Mutations in a minibinder against Staphylococcus aureus SarX

The site on SarX, an HTH-type transcriptional regulator from Staphylococcus aureus, posed a problem of mixed chemistry. Its helices presented aromatic and aliphatic side chains beside acidic ones, so a binder had to cover greasy surface without burying charges unpaired. All structures and changes in binding described here were computed by a model, not measured.

Target sequence: MNTEKLETLLGFYKQYKALSEYIDKKYKLSLNDLAVLDLTMKHCKDEKVLMQSFLKTAMDELDLSRTKLLVSIRRLIEKERLSKVRSSKDERKIYIYLNNDDISKFNALFEDVEQFLNI

Starting 73-residue minibinder: MEEEIEELEDELAEIEEKMKSKPATGRLAVILFVMLKRGVKILRRGEFSPEEFEVLAEFLRKQIRRLRRLIRN

Modelled complex:
Amino acid sequence: MNTEKLETLLGFYKQYKALSEYIDKKYKLSLNDLAVLDLTMKHCKDEKVLMQSFLKTAMDELDLSRTKLLVSIRRLIEKERLSKVRSSKDERKIYIYLNNDDISKFNALFEDVEQFLNI
Amino acid sequence: MEEEIEELEDELAEIEEKMKSKPATGRLAVILFVMLKRGVKILRRGEFSPEEFEVLAEFLRKQIRRLRRLIRN
């Protein structure tokens, strides 16, 4: 592979690397975290969703291990981008959801990413 | 090599139609779609050896599978 062809191939990979570095630097989040967050908007925007139910859906849709998903969910909650609440009837049950502030932060984050990629 | 590029382009066109029919397409899915279109254009314009071509094409196929999962429902 000559240098010119390698640089062309690496140009495509650089988009993914540049995005990953930008998100890490600015938000302290990974691309996996963004995938999980995007999925919460799809499933948790309008109602509280049982954590275990979301995990089953996310494992299937994102092809990520349960451990990686739990790390991402925990990080998103710690950074106040996703909300949780325990069931008053059964404290073993944890629900996740998006409040209005979470939704606002979601929109701002993805708008910034879209601008970064010139989309 | 031409057949594989056409297959990738056909897959992206199908994905685009599915995204148009889904009012709540996720934002990451749109981002991935745009990046994949750019990647296929690079593959079509580039003069790659068979080995270079297969590396990039395989990467694109993997990302297409990821995108299909994101828009499945």
């Amino acid at each position: 592979m000559n240098t010119e062809k390698l640089e062309t191939l690496l140009g495509f990979y650089k988009q993914y690397k540049a995005l990953s570095e930008y998100i890490d630097k600015k938000y302290k989040l990974s691309l996996n975290d963004l995938a999980v967050l995007d999925l919460t908007m799809k499933h948790c925007k309008d109602e509280k969703v049982l954590m275990q139910s979301f995990l089953k859906t996310a494992m299937d849709e994102l092809d990520l291990s349960r451990t990686k998903l739990l790390v991402s969910i925990r990080r998103l909650i710690e950074k106040e981008r996703l909300s949780k609440v325990r069931s008053s009837k059964d404290e073993r049950k944890i629900y996740i959801y998006l409040n209005n502030d979470d939704i606002s932060k979601f929109n701002a984050l993805f708008e910034d990413v879209e601008q970064f990629l010139n989309i | 090599m031409e057949e594989e590029i056409e297959e990738l382009e056909d897959e992206l066109a199908e994905i685009e139609e599915k995204m148009k029919s889904k009012p709540a397409t996720g934002r990451l899915a749109v981002i991935l779609f745009v990046m994949l279109k750019r990647g296929v254009k690079i593959l079509r314009r580039g003069e790659f050896s068979p080995e270079e071509f297969e590396v990039l094409a395989e990467f694109l196929r993997k990302q297409i599978r990821r995108l299909r999962r994101l828009i499945r429902n």

The binder met the target mainly through its second and third helices. Each design was made from the template, meaning the best design up to that point. Mutations always refer to the binder, and target residues are marked as such.

The first design made V55E, L56F and L70M in helix 3. L56 had packed against target L9 and F12, while V55 had grazed target Y13, and L70 target K42 and L62. Predicted binding was about the same, and the template stayed. The mutant could not be placed reliably, leaving its contacts unknown.

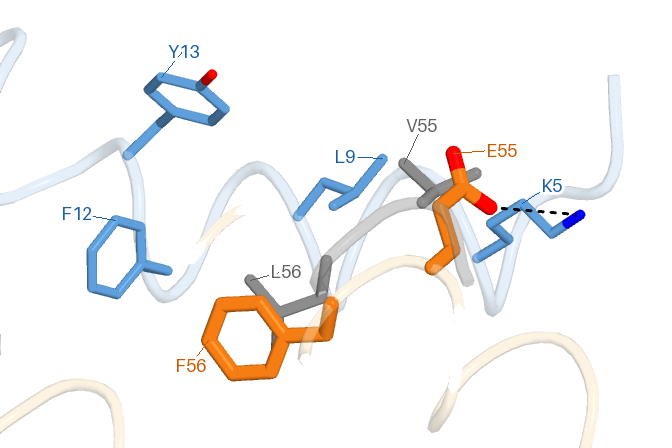
L56F and V55E near target L9, F12 and Y13, with old side chains gray, new ones orange and target residues blue. Throughout, dashed lines are the polar contacts of just the one model drawn; the text goes by what most predictions agree on, which may be fewer bonds.

Next, L32W enlarged a helix 2 leucine that lay against target Y16, and S49D altered a loop serine with no stable partner. This was neither a better nor a poorer predicted binder. Its pose was too uncertain to interpret, and neither mutation was kept.

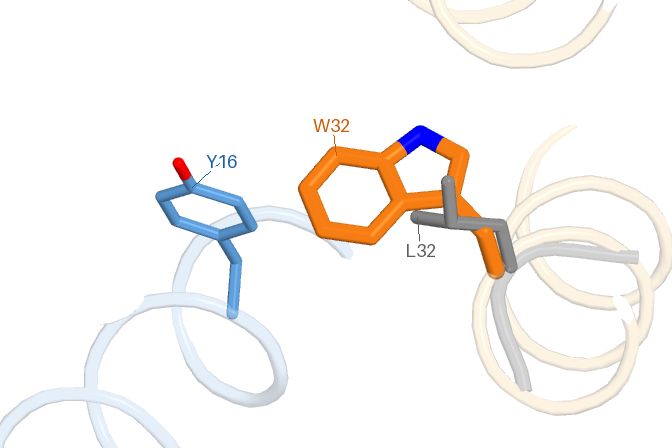
L32W beside target Y16.

I31L and I42A were paired in helix 2, where I31 had touched target F110, V113, E114 and I119, and I42 target T8 and F12. The result was a comparable predicted binder and was set aside. Leucine kept all those partners but target I119, while alanine hardly reached the target, suggesting that bulk at 42 mattered little.

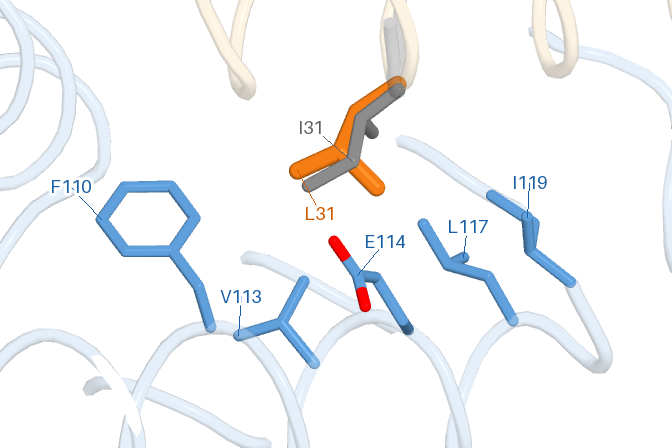
I31L among target F110, V113, E114 and I119.

R27F, R38Q and G39Y followed. R27 had packed on target F106 and F110, hydrogen-bonded to target D38 and N107, and formed a salt bridge with target E114. R38 had bonded to the backbone of target L117 and N118, and G39 had skimmed target F12. The design was a poorer predicted binder, with no dependable pose. Losing the arginines' polar bonds may have contributed.

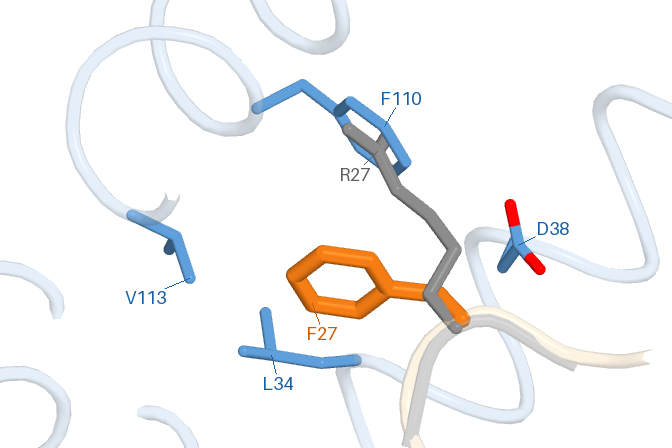
R27F near target L34, D38 and F110, with the old binder laid onto the new pose.

Another design combined M35Y, V55I and L60M. M35 had rested on target Q15 and Y16, L60 on target F12, and V55 lightly on target Y13. Predicted binding hardly moved, so the template stood. Tyrosine bonded to the backbone of target F12 and Y16, and I55 packed on target Y13, but weaker packing at binder positions 31, 34 and 60 perhaps offset this.

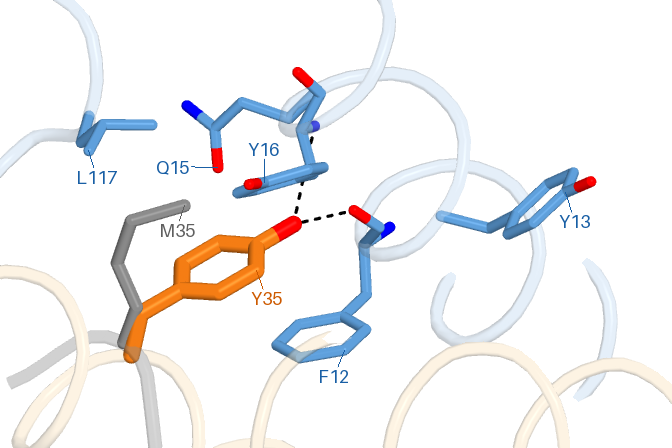
M35Y with target F12, Y16 and L117.

L28F, M35L and E47T came together. L28 had contacted target A35 and D38, M35 target Q15 and Y16, and the loop residue E47 had made a backbone hydrogen bond with target K5. A far better predicted binder resulted and became the template. F28 additionally reached target L34, L35 kept the same partners, and T47 made no steady contact. Fuller packing by the ring was a plausible cause, though no mutation was tested alone.

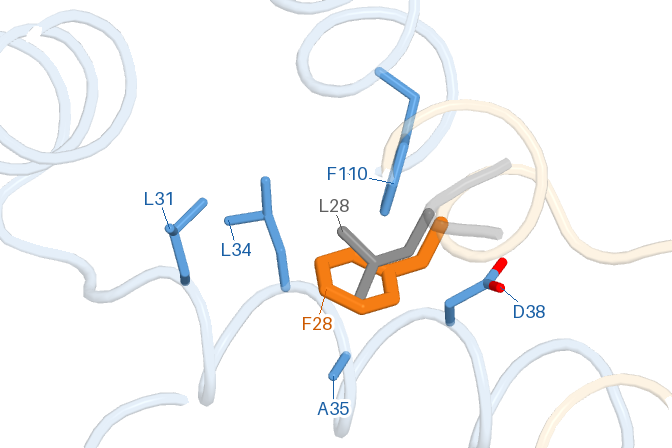
L28F beside target L34, A35, D38 and F110.

L35M then restored methionine where leucine had met target Q15 and Y16, alongside A24S and E54Q at positions without stable contacts. This was an equivalent predicted binder and was not adopted. Methionine extended to target L19 and L117, so a wider reach did not guarantee a gain.

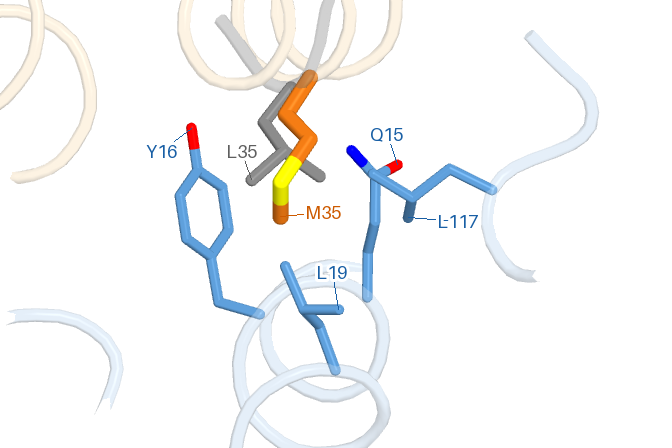
L35M with target Q15, Y16, L19 and L117.

The next design carried G26K, F59L, L70V and R72N. G26 had brushed target D38, F59 had nestled among target F12, Y13 and Y16, L70 had touched target L62, and R72 had paired with target D60. It was a far poorer predicted binder. No reliable pose emerged, but shrinking two hydrophobic residues and removing a salt bridge may have loosened the hold of helix 3.

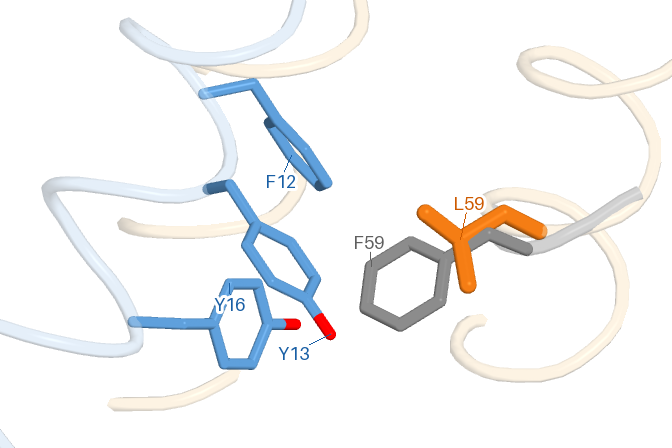
F59L among target F12, Y13 and Y16.

L35M returned with K22D, L60I and Q63H. L35 had faced target Q15 and Y16, L60 had packed on target F12, Q63 had just reached target Y16, and K22 had lacked a partner. The combination was a better predicted binder and took over as template. M35 added target F12, L19 and L117, H63 packed on target F12 and Y16, and I60 kept its contact. Binder L32 and L36 also met target F12, so enclosing that ring probably helped.

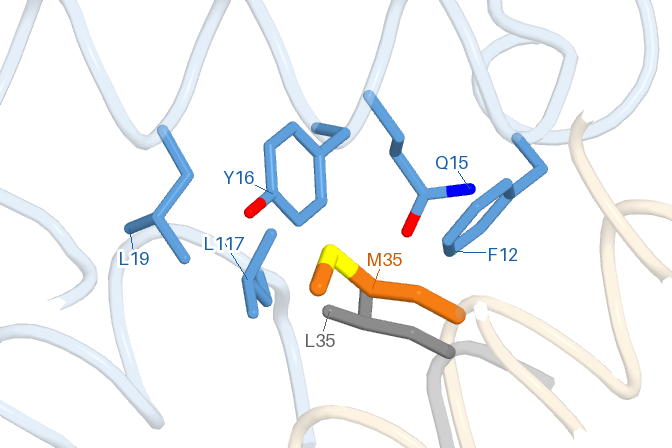
L35M with target F12, Q15, Y16, L19 and L117.

I31L, M35L, I42A and R66S were tried next. I31 had contacted target F110, V113 and E114, M35 the patch around target Y16, I42 target T8 and G11, and R66, faintly, target Y16 and N32. Predicted binding stayed level, and the template was retained. Binder L35 lost target Y16 and L19, and S66 had no steady partner; the contacts did not explain why this cost nothing.

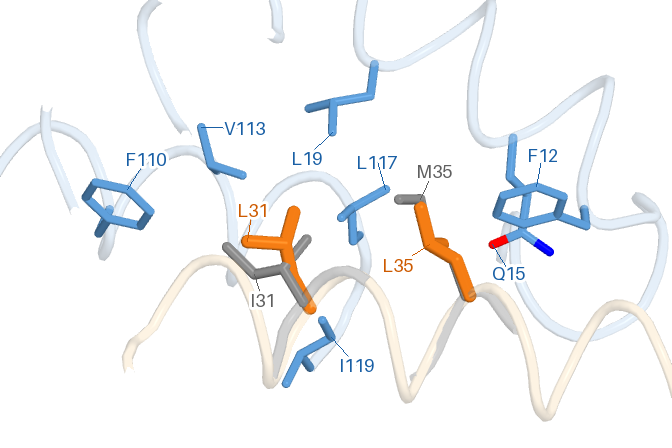
M35L and I31L near target F12, Q15, F110 and L117.

I31Y, L32M, G39M and I42S all fell in helix 2. I31 had lain on target F110, V113 and E114, L32 and more loosely G39 on target F12, and I42 on target T8 and G11. This proved a far poorer predicted binder, whose placement was uncertain. Larger side chains at 31 and 39 might have crowded the interface.

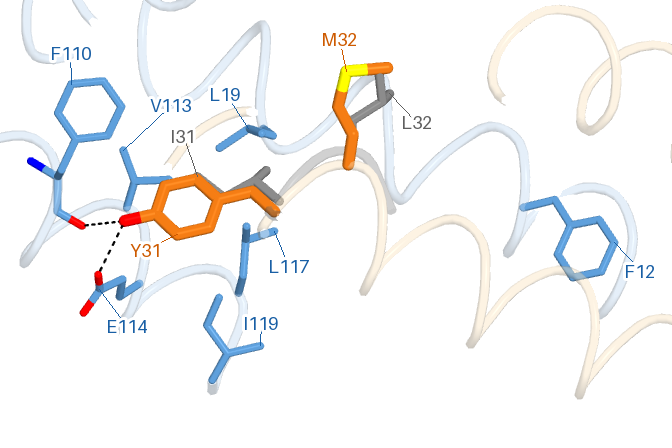
I31Y and L32M near target F12, F110, V113 and E114.

I31M and L70M replaced the isoleucine against target F110, V113 and E114 and the leucine against target L62. The pair gave a slightly better predicted binder and was carried forward. M31 touched target L19, V113, L117 and I119, while M70 stayed on target L62. A flexible, unbranched chain may have fitted the hydrophobic surface opposite 31 more easily.

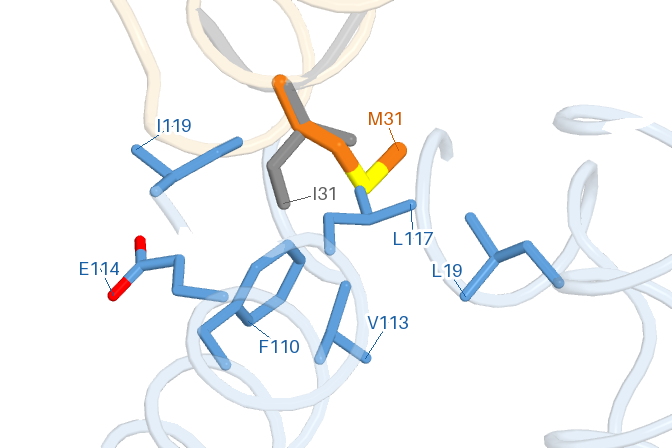
I31M among target L19, F110, V113, L117 and I119.

Then came L36M, I42W, F59W and R72K. L36 had touched target F12, I42 target L9 to G11, F59 target F12, Y13 and Y16, and R72 target D60. The outcome was a poorer predicted binder. Although W42 found packing, M36 lost its contact, W59 lost target Y13, and K72 formed no salt bridge. Any of these losses could have been responsible.

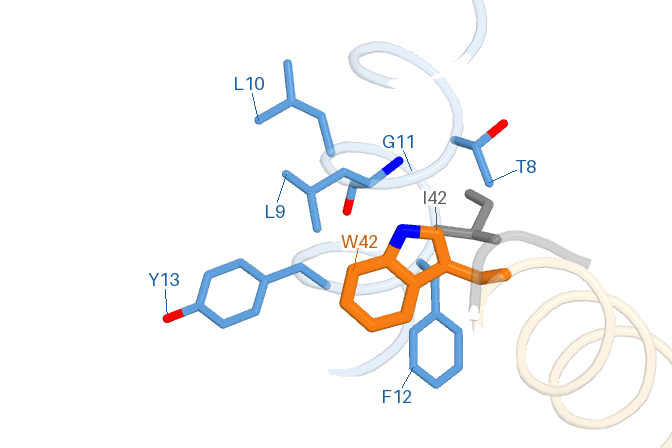
I42W beside target T8, L9 and F12.

F28V, L36S, I42W and M70H changed four packing residues. F28 had covered target L34, A35, D38 and F110, L36 target F12, I42 target L9 to G11, and M70 target L62. This was a much poorer predicted binder, without a trustworthy pose. Removing hydrophobic bulk at 28 and 36 was one likely cost.

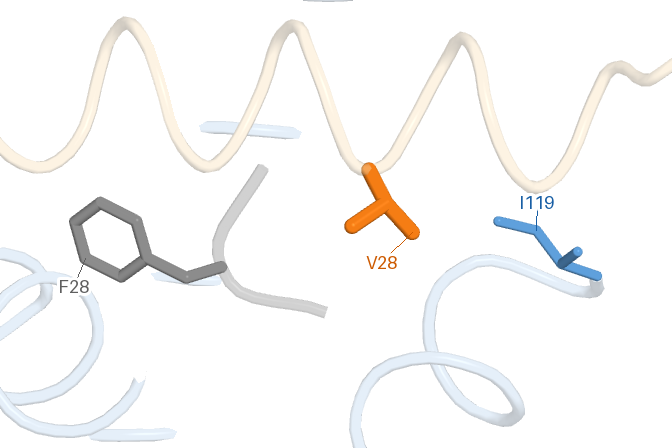
F28V and target I119, with the old binder laid onto the new pose.

A24S, L36V and K37Q involved just one residue with a steady contact, L36 on target F12. Together they made a poorer predicted binder. V36 still touched that ring, S24 grazed target K42, and binder R38 lost a hydrogen bond to target Q15. The contacts gave no clear explanation, though valine's low helix propensity could have played a part.

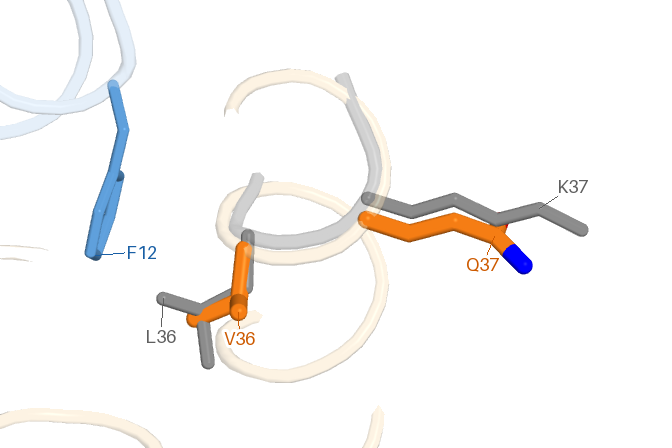
L36V and K37Q near target F12.

M35L and R66S were next tried as a pair. M35 had spanned target F12, Q15, Y16, L19 and L117, and in this template R66 had hydrogen-bonded to target Y16 and N32. The design was a poorer predicted binder. Leucine missed target F12 and L19, and serine made neither bond. Both mutations had been tolerated earlier, when R66 was scarcely engaged, so their cost seemed to depend on context.

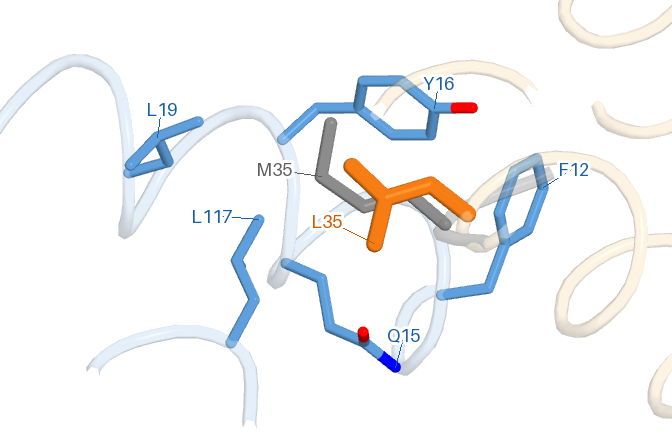
M35L with target F12, Q15, Y16, L19 and L117.

F59Y and M70K altered the ring amid target F12, Y13 and Y16 and the methionine on target L62. A far poorer predicted binder emerged. Y59 lost target Y16, K70 still lay on target L62, and binder L32 and M35 slipped off target F12. The added hydroxyl may have disturbed the aromatic cluster, though a charge at 70 could also have hurt.

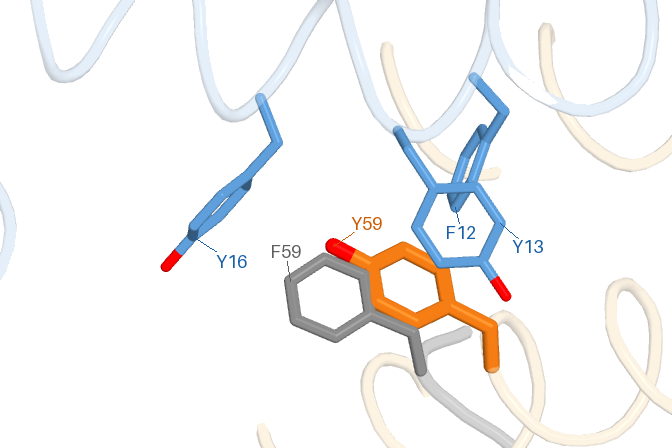
F59Y among target F12, Y13 and Y16.

S21A, A24S, A29P and I42G were combined. S21 and A24 had lacked stable contacts, A29 had skimmed target D38, and I42 had packed on target L9 to G11. The design was a slightly better predicted binder and was kept. S24 grazed target K42, P29 stayed near target D38, and G42 had no steady contact, none of which accounted for the gain.

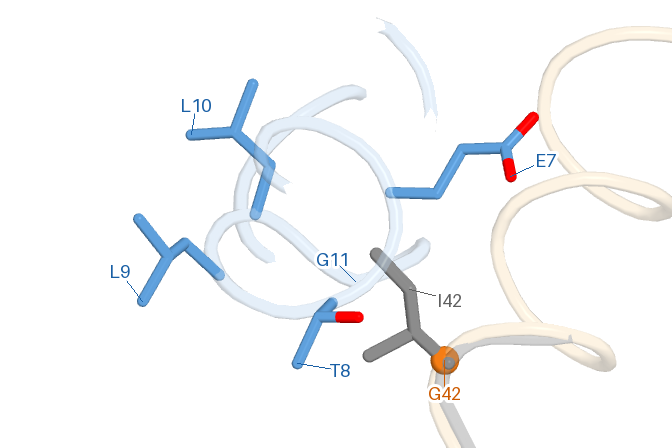
I42G beside target residues E7 to G11.

That design was the best overall, a far better predicted binder than the start, with a confidently modelled interface. It carried S21A, K22D, A24S, L28F, A29P, I31M, I42G, E47T, L60I, Q63H and L70M.

Final sequence: MEEEIEELEDELAEIEEKMKADPSTGRFPVMLFVMLKRGVKGLRRGTFSPEEFEVLAEFIRKHIRRLRRMIRN

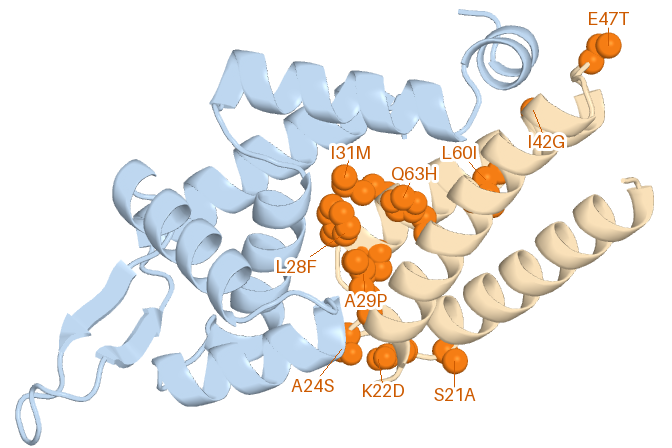
The final complex, with the target pale blue, the binder pale orange and side chains that differ from the start as orange spheres.

The predictions favored a hydrophobic enclosure around target F12 and Y16, built from binder L32, M35, L36, F59, I60 and H63, with leucine sometimes serving at 35. They also favored phenylalanine at 28, against target L34 and A35, and aliphatic side chains or methionine at 31 and 70. Arginines supplied the polar contacts: R27 with target E114, R69 and R72 with target D60, R38 with the backbone of target L117 and N118, and R66 with target Y16. Position 42 needed no side chain.

Because mutations came in groups, the cautions remained inferences. The predictions disfavored designs that replaced F59, even with another aromatic residue, shrank 28, replaced L36, put tyrosine at 31 or bulk at 39, made 70 polar, or gave up the arginines at 27, 38 or 72.